# Reading an antibody interface on a colicin D immunity domain

The starting design is an antibody Fv, with its heavy chain (HC) and light chain (LC) spread across a colicin D immunity protein domain-containing protein from Pasteurellaceae. Nobody has measured binding here, and every structure and outcome is a computational prediction.

Target, possibly one domain of the protein: MTELLKLAIDFHNKKISVNEFQELYLDKWNGGTKGATQDEQNKEISIYYATECYNPNGIYLHNGEIDEVQLRKEIAEHLRELKLVD

Starting design: VH: EVQLVQSGAEVKKPGASVKVSCKASGYTFTDYMIYWVRQAPGQGLEWIGEIYINTGLTNFNEKFKSRATLTVDTSTSTAYLELSSLRSEDTAVYYCARNNRRFYWGQGTLVTVSS VL: DIQMTQSPSSLSASVGDRVTITCKASQNVRRLLAWFQQKPGKAPKGLIRSATTLLSGVPSRFSGSGSGTDFTLTISSLQPEDFATYYCQQRSIDSLTFGQGTKVEIK

Modelled complex:
Amino acid sequence: MTELLKLAIDFHNKKISVNEFQELYLDKWNGGTKGATQDEQNKEISIYYATECYNPNGIYLHNGEIDEVQLRKEIAEHLRELKLVD
Amino acid sequence: EVQLVQSGAEVKKPGASVKVSCKASGYTFTDYMIYWVRQAPGQGLEWIGEIYINTGLTNFNEKFKSRATLTVDTSTSTAYLELSSLRSEDTAVYYCARNNRRFYWGQGTLVTVSS
Amino acid sequence: DIQMTQSPSSLSASVGDRVTITCKASQNVRRLLAWFQQKPGKAPKGLIRSATTLLSGVPSRFSGSGSGTDFTLTISSLQPEDFATYYCQQRSIDSLTFGQGTKVEIK
């Protein structure tokens, strides 16, 4: 299990806030994790792009932006497909 | 300071191959993917493909998938693009770039394909 | 493949003008869109990421807006150093596509 996926699991389990998660994930991602399977890397990339679309100011969401509820939904789906959460 | 320094200009005949290098410095090479873009004279930017350095996984523009090979040498922090079966329309400036929250580009490598 | 279409292909403007360049995607790209500036003989330079986020060191006269399929780059008061070609770029998991470019020329 990669460090980025561990971070996503912590976010899923509400151990860190969405704004902390966004900052940490976007700052750390971008090279592929050594030893990751192709499925793990594809999910890391999918989580990155979903997190990039999160707008912390939910009052001014534009078409194509997502709020925390949608971000959590997408990340949970990716983690479930990797069998890392229920 | 992040830098991507590319190999020098090349002149090739149709049917040949070319290999362009891109040496990275100023950051941890394995933490970021490298992508390649070309620009024919007077034309726009065209994505060729990308490589995730730690895993070696690649994605390609379908146009180049059969002719392009992306490799890396982590010991020298260098990425390579090889393009085979060259045609005159492959004449372009070839750029390597690093993504993430900032965009860093190599200086470009002119490849001229002429008979 | 996702097609990115810029408008206009070229424009002539004077220093101080407000310049607006549009980029349309053939599919929804959310906000995964960047803008680049390129001067002749130089590599592209990033201006905006994530549709609206101005990159460090980029003058505040540049701004981006839009999401989904319709995006705009605006230069509020054109300066002499802004005469260049501008490109939008979309990014999805397995696709990266540039618009065809917009050349901004001195009138």
């Amino acid at each position: 299990m990669t460090e980025l996926l561990k971070l996503a699991i912590d976010f899923h389990n509400k151990k860190i806030s969405v704004n902390e998660f966004q900052e940490l994930y976007l700052d750390k991602w971008n090279g592929g994790t050594k030893g990751a399977t192709q499925d793990e890397q594809n999910k890391e990339i999918s989580i990155y792009y979903a997190t990039e679309c999160y707008n912390p100011n939910g009052i001014y969401l534009h078409n194509g932006e997502i709020d925390e509820v949608q971000l959590r939904k997408e990340i949970a789906e990716h983690l479930r497909e990797l069998k890392l959460v229920d | 300071e992040v830098q991507l320094v590319q190999s020098g200009a090349e002149v090739k005949k149709p049917g040949a191959s070319v290999k362009v290098s891109c040496k990275a410095s100023g950051y941890t090479f394995t933490d970021y993917m490298i992508y390649w873009v070309r620009q024919a004279p007077g034309q726009g930017l065209e994505w060729i493909g990308e490589i995730y350095i730690n895993t070696g996984l690649t994605n390609f523009n379908e146009k180049f998938k059969s002719r392009a090979t992306l490799t890396v040498d982590t010991s020298t922090s260098t990425a390579y693009l090889e393009l085979s079966s060259l045609r005159s329309e492959d004449t372009a400036v070839y750029y390597c770039a690093r993504n993430n929250r900032r965009f860093y580009w190599g200086q470009g490598t002119l490849v001229t394909v002429s008979s | 493949d996702i097609q990115m279409t810029q408008s206009p292909s070229s424009l002539s403007a004077s220093v101080g003008d407000r310049v607006t360049i549009t980029c349309k995607a053939s599919q929804n790209v959310r906000r995964l869109l960047a803008w680049f500036q390129q001067k002749p003989g130089k590599a592209p330079k990033g201006l905006i990421r994530s549709a609206t986020t101005l990159l460090s060191g980029v003058p505040s006269r540049f701004s981006g807006s839009g999401s989904g399929t319709d995006f705009t780059l605006t230069i509020s008061s054109l300066q002499p150093e802004d005469f260049a070609t501008y490109y939008c770029q979309q990014r999805s998991i397995d696709s990266l596509t540039f618009g065809q470019g917009t050349k901004v020329e001195i009138k």

Numbering is sequential along each chain. Binder residues carry HC or LC, and the rest belong to the target.

The heavy chain lies along the loop from Trp29 to Lys34 and reaches Gln38 and Gln41 on a nearby helix. The light chain covers Asn42, Ile45, Tyr49 and Cys53, while its arginines form salt bridges with Glu52, Glu65 and Glu74. Each candidate is built on the running best, initially this design, and compared with it.

## CDR-H1 and CDR-L3

How does HC p.Tyr32Ile / LC p.Ser92Arg / LC p.Ile93Leu alter the way the binder recognises the target?

Result: Predicted recognition worsens sharply. HC Tyr32 originally rests against Asn30, LC Ser92 grazes Tyr49, and LC Ile93 nestles among Asn42, Ile45 and Tyr49. The candidate cannot be placed reliably, so no single mutation can be blamed.

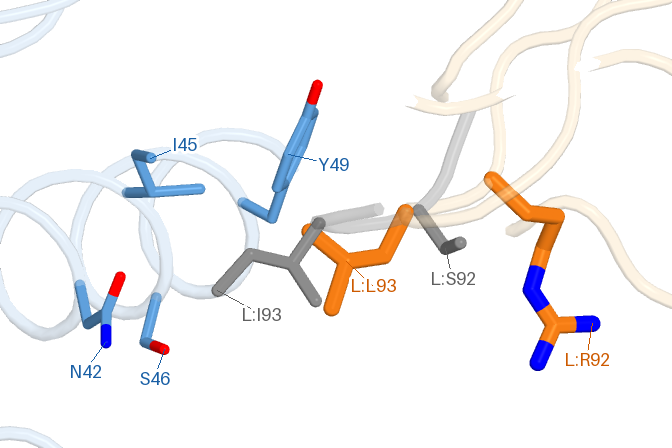
LC p.Ile93Leu / LC p.Ser92Arg near Asn42, Ile45, Ser46 and Tyr49, with old side chains gray, new ones orange and target residues blue. Here and below, any dashes link polar atoms that lie close in one sampled model; the discussion ignores those that don't recur across predictions.

Is there any binding benefit from LC p.Ile93Arg?

Result: None, it is a predicted liability. The arginine gains a hydrogen bond to Ser46 but gives up the isoleucine's contacts with Asn42, Ile45 and Tyr49. In this setting, the polar link seems a poor trade for buried surface.

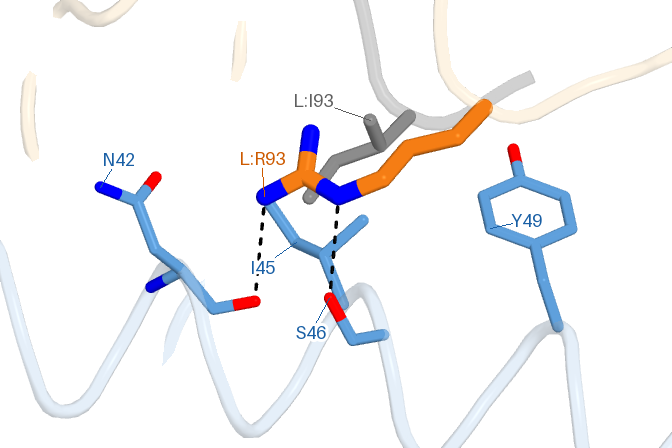
LC p.Ile93Arg beside Asn42, Ile45, Ser46 and Tyr49.

## CDR-H2 beside Gln41

True or false: HC p.Tyr52His makes the binder a weaker binder of the target.

Result: True, predicted binding becomes much weaker. HC Tyr52 spans loop and helix, touching Trp29, Gly31, Gln41 and Ile45. The histidine version has no dependable pose, perhaps because its smaller, more polar ring cannot fill that space.

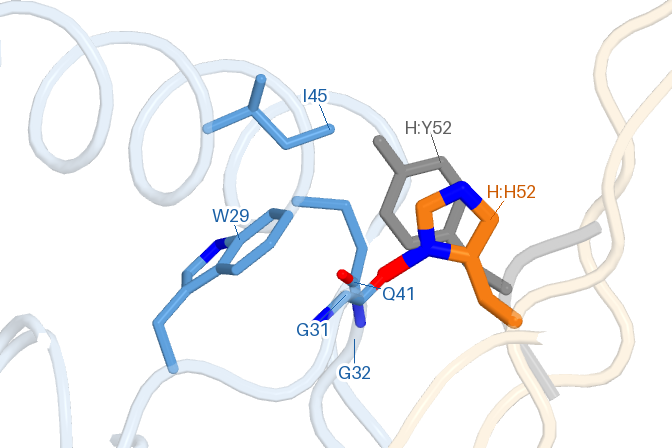
HC p.Tyr52His among Trp29, Gly31, Gly32, Gln41 and Ile45.

Does the HC p.Leu57Asn variant still hold onto the target as well as before?

Result: Yes, about as well in the model. Asparagine keeps the leucine's contacts with Gln38 and Gln41 and adds hydrogen bonds to both. These may only repay the cost of pulling the amides away from water. The starting design remains the running best.

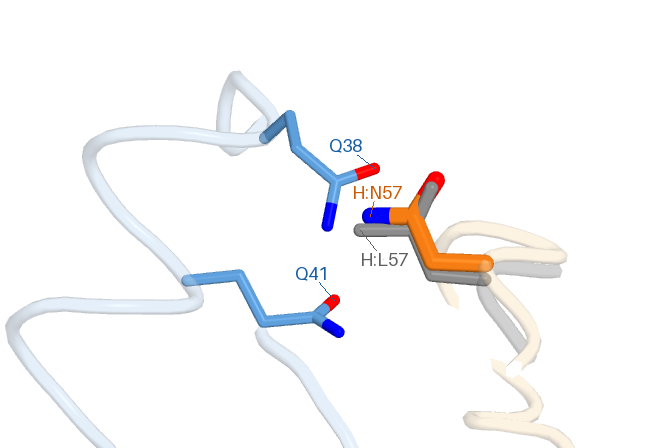
HC p.Leu57Asn next to Gln38 and Gln41.

## CDR-L1 and the heavy-chain loops

How does HC p.Tyr32Phe / HC p.Arg101Ile / LC p.Leu32Val alter recognition?

Result: Computed recognition gets far worse. Beforehand, HC Tyr32 meets Asn30, HC Arg101 leans on Leu26, and LC Leu32 sits against Tyr49, Glu52 and Cys53. A hydroxyl, a charge and some bulk disappear together, and no trustworthy pose remains to show which matters.

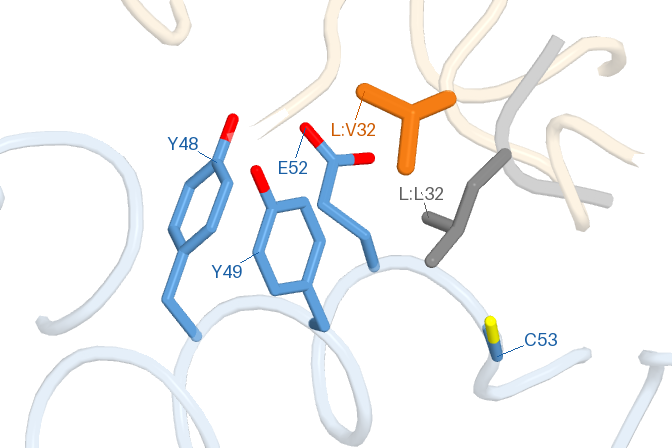
LC p.Leu32Val with Tyr48, Tyr49, Glu52 and Cys53.

Does HC p.Ile53Ala / HC p.Asn100Leu / LC p.Arg30Lys bring any binding benefit?

Result: None, it is a large predicted liability. HC Ile53 has no steady contact and HC Asn100 only brushes the target, whereas LC Arg30 touches Cys53 and Gly64 and pairs with Glu74. Lysine keeps the charge with less reach, but the candidate's placement is uncertain and the cause unresolved.

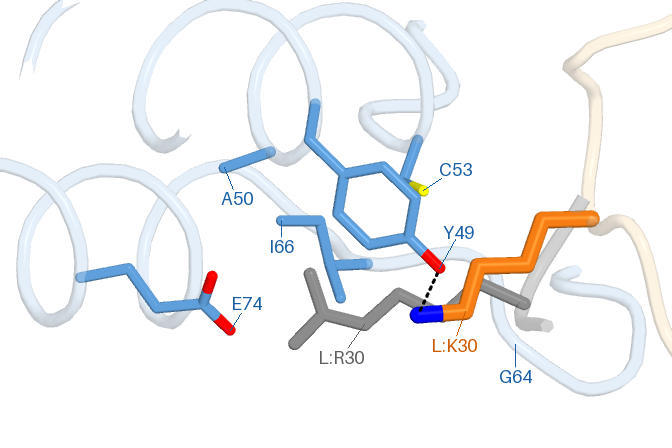
LC p.Arg30Lys near Tyr49, Ala50, Cys53, Gly64, Ile66 and Glu74.

True or false: LC p.Arg31Leu weakens binding.

Result: False, predicted binding barely shifts. Leucine still lies against Cys53 and Glu65, though the salt bridge to Glu65 and the hydrogen bond to the Tyr54 backbone vanish. Those polar links apparently add little net strength. The mutation is not kept.

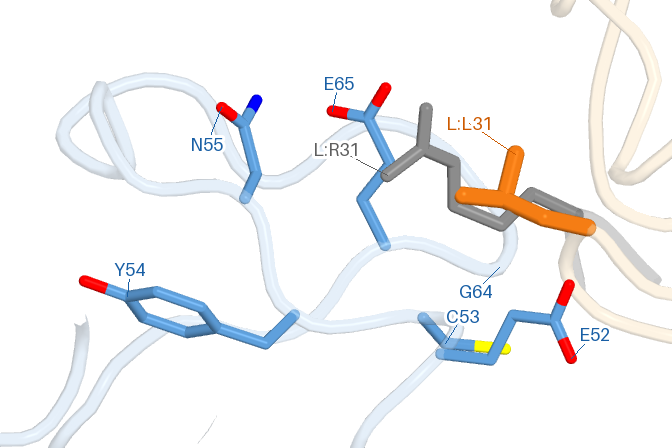
LC p.Arg31Leu beside Glu52, Cys53, Tyr54, Asn55, Gly64 and Glu65.

Does the HC p.Leu57Tyr / LC p.Leu32Tyr / LC p.Ser50Ala variant hold on as well as before?

Result: No, it is predicted to hold on less well. Rings replace HC Leu57, beside Gln38 and Gln41, and LC Leu32, beside Tyr49 and Cys53. LC Ser50 also loses the hydroxyl that bonds to Glu52. Crowding is possible, but the pose is too uncertain to tell.

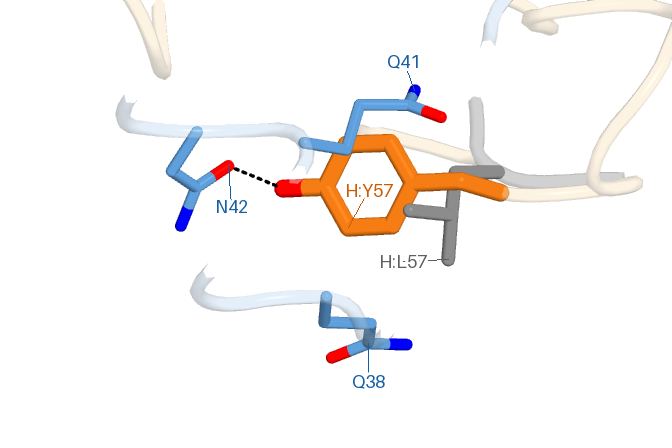
HC p.Leu57Tyr near Gln38, Gln41 and Asn42.

How does HC p.Leu57Ile / HC p.Asn100Pro / LC p.Ile93Trp alter recognition?

Result: Predicted recognition is essentially unchanged. HC Pro100 settles against Trp29, Asn30 and Tyr48, which the asparagine only skims. Meanwhile, HC Ile57 keeps Gln38 but loses Gln41, and LC Trp93 hardly reaches the isoleucine's former partners. Gains and losses may cancel, and nothing is carried forward.

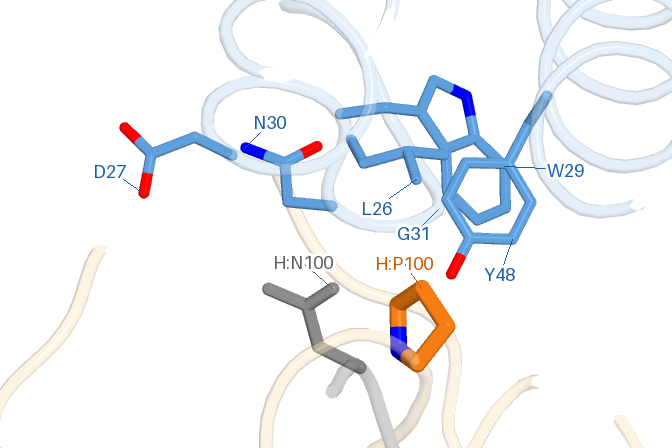
HC p.Asn100Pro with Leu26, Asp27, Trp29, Asn30, Gly31 and Tyr48.

Is there any benefit from HC p.Tyr52Leu / HC p.Leu57Met / LC p.Leu32Ala?

Result: None, predicted binding suffers badly. The candidate removes the ring between Gly31 and Ile45, changes the side chain beside Gln38, and trims the leucine against Tyr49 and Cys53. No convincing pose emerges. Losing HC Tyr52 is a plausible cause, given the histidine result, but is not isolated here.

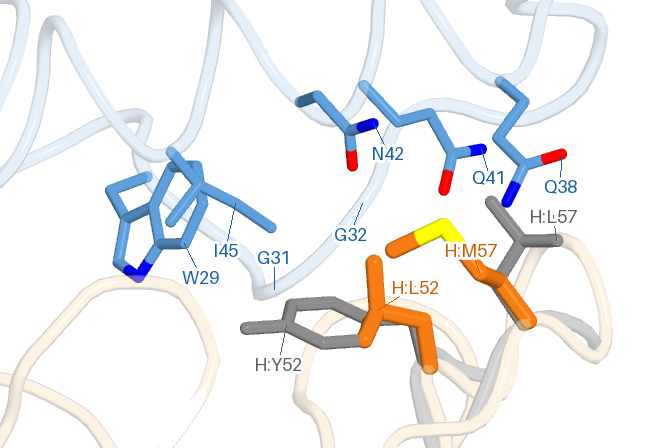
HC p.Tyr52Leu / HC p.Leu57Met near Trp29, Gly31, Gly32, Gln38, Gln41, Asn42 and Ile45.

## Along the helix from Gln38 to Tyr49

True or false: HC p.Asn54Trp / HC p.Thr55Pro / LC p.Ile93Arg weakens binding.

Result: False, predicted binding becomes stronger, and this is the new running best. HC Asn54 had bonded to the Gly32 backbone, whereas HC Trp54 lies against Thr33 and Lys34 and bonds to Gln41 through its own backbone. HC Pro55 trades the threonine's hydrogen bond to Gln41 for close contact with Gln38 and Gln41. HC Tyr52 lets go of Gln41, and HC Leu57 of Gln38.

LC Arg93 now bonds to Asn42 and Ser46 while preserving the isoleucine's contacts with Ile45 and Tyr49. The same mutation hurts alone, so the reshaped CDR-H2 may let it sit differently. The credit belongs to the combination.

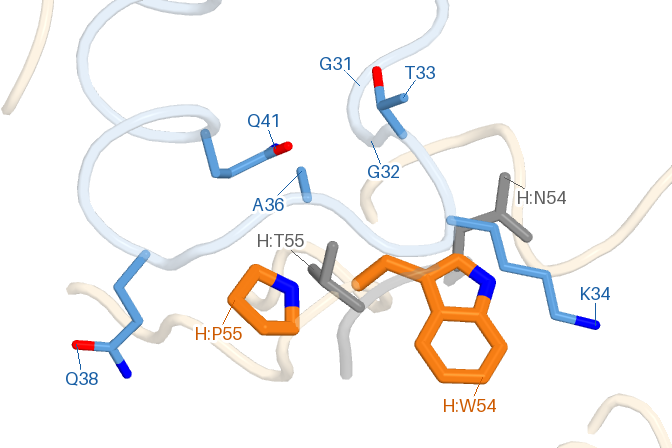
HC p.Asn54Trp / HC p.Thr55Pro with Gly31, Gly32, Thr33, Lys34, Ala36, Gln38 and Gln41.

Does the LC p.Leu32Glu / LC p.Arg91Lys / LC p.Arg93Tyr variant hold on as well as before?

Result: No, its predicted hold is far weaker. All the replaced residues touch Tyr49, with LC Arg91 hydrogen bonding to it and LC Arg93 also bonding to Asn42 and Ser46. An acid near Glu52 could be repelled, but without a reliable pose that is conjecture.

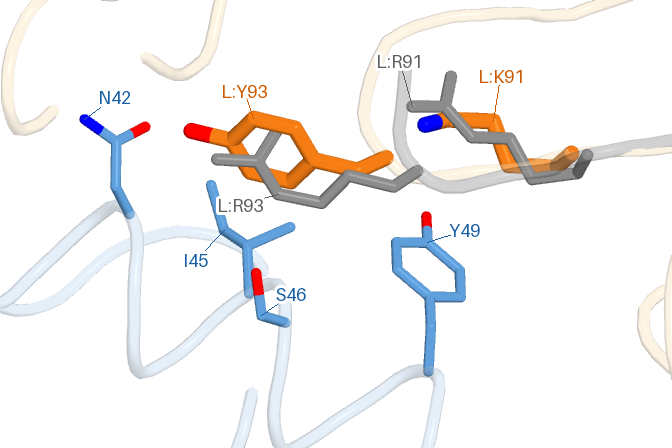
LC p.Arg93Tyr / LC p.Arg91Lys, laid onto the earlier design's pose, near Asn42, Ile45, Ser46 and Tyr49.

## Around Glu52 and Gly31

How does LC p.Ser50Ile alter recognition?

Result: Predicted recognition improves, and the mutation joins the running best. Isoleucine cannot make the serine's hydrogen bond to Glu52, but still rests against it. LC Arg49 regains its salt bridge to Glu52, LC Arg31 bonds to that residue's backbone, and HC Arg101 bonds to the Leu26 backbone, although LC Leu32 loses touch with Glu52. Removing the hydroxyl may free the acid for a charged partner.

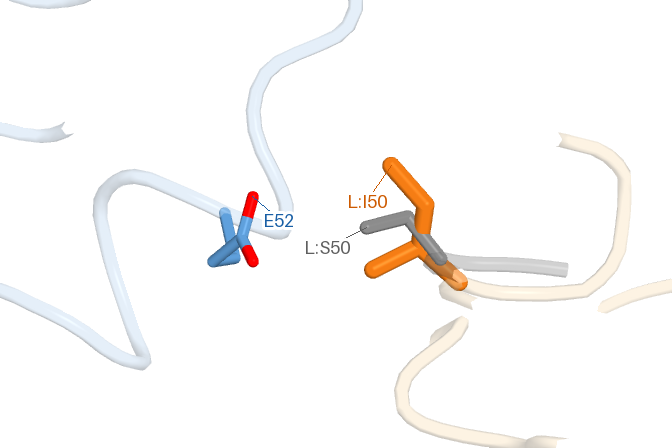
LC p.Ser50Ile beside Glu52.

Does HC p.Tyr32Asn bring any binding benefit?

Result: Yes, a predicted benefit, and it is carried forward. Where tyrosine simply leans on Asn30, HC Asn32 forms a backbone-to-backbone hydrogen bond with it and also bonds to the Gly31 backbone. A small amide probably lets the loops approach more closely.

Elsewhere, HC Thr30 bonds to Asn30, HC Arg101 pairs with Glu52, and LC Arg31 gains a backbone bond with Gly64, while HC Tyr52 slips off Trp29.

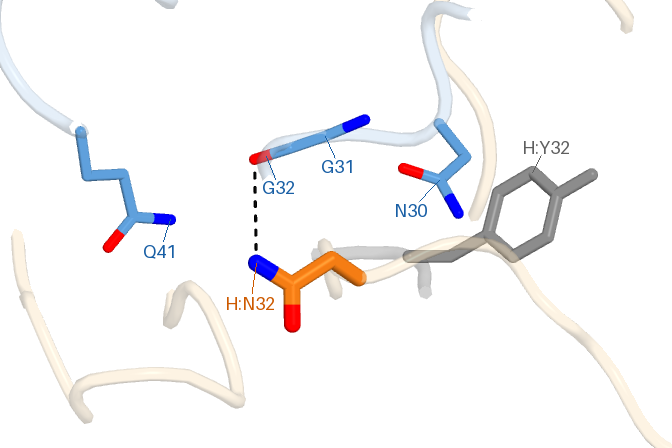
HC p.Tyr32Asn with Asn30, Gly31, Gly32 and Gln41.

True or false: HC p.Tyr52Ile weakens binding.

Result: True, predicted binding falls steeply, and the mutation is dropped. Isoleucine keeps Ile45 and picks up Gln41 but no longer reaches Gly31. The bonds from HC Asn32 to Gly31 and from LC Arg31 to Gly64 also go. As with histidine and leucine, a shorter side chain seems unable to brace loop and helix together.

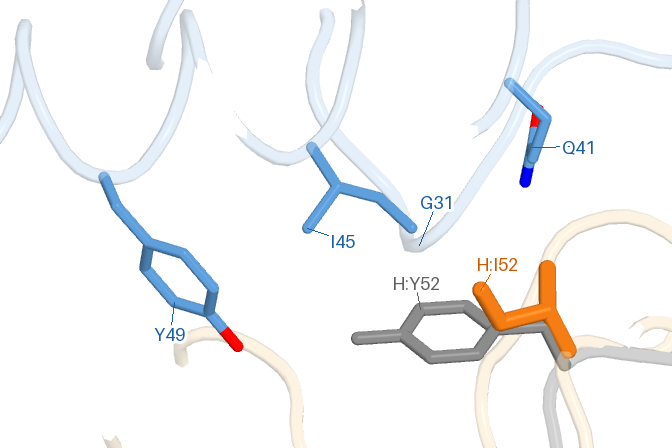
HC p.Tyr52Ile among Gly31, Gln41, Ile45 and Tyr49.

## What this target wants

The best design overall carries HC p.Tyr32Asn / HC p.Asn54Trp / HC p.Thr55Pro / LC p.Ser50Ile / LC p.Ile93Arg. It is predicted to bind far better than the start, with a confidently modelled interface.

Final design: VH: EVQLVQSGAEVKKPGASVKVSCKASGYTFTDNMIYWVRQAPGQGLEWIGEIYIWPGLTNFNEKFKSRATLTVDTSTSTAYLELSSLRSEDTAVYYCARNNRRFYWGQGTLVTVSS VL: DIQMTQSPSSLSASVGDRVTITCKASQNVRRLLAWFQQKPGKAPKGLIRIATTLLSGVPSRFSGSGSGTDFTLTISSLQPEDFATYYCQQRSRDSLTFGQGTKVEIK

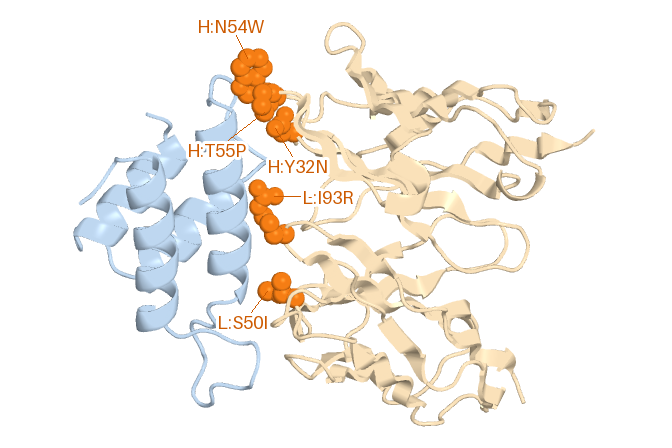
The final complex, with the target pale blue, the binder pale orange and side chains that differ from the start as orange spheres.

The predictions favor a small amide, HC Asn32, at the backbone of Asn30 and Gly31, and a large ring, HC Tyr52, between Gly31 and Ile45. Along Lys34 and the helix, they favor HC Trp54, HC Pro55 and LC Arg93 as a set. At Glu52, they prefer nonpolar LC Ile50, with LC Arg49 and HC Arg101 supplying the charge.

LC Leu32 and LC Arg91 against Tyr49, and LC Arg30 opposite Glu74, look worth keeping, although they are only changed alongside other mutations. HC position 57 tolerates asparagine and LC position 31 tolerates leucine, so hydrogen bonds there appear optional.

The predictions argue against shrinking HC Tyr52, adding LC Arg93 alone, or giving up a snug fit simply to gain a hydrogen bond.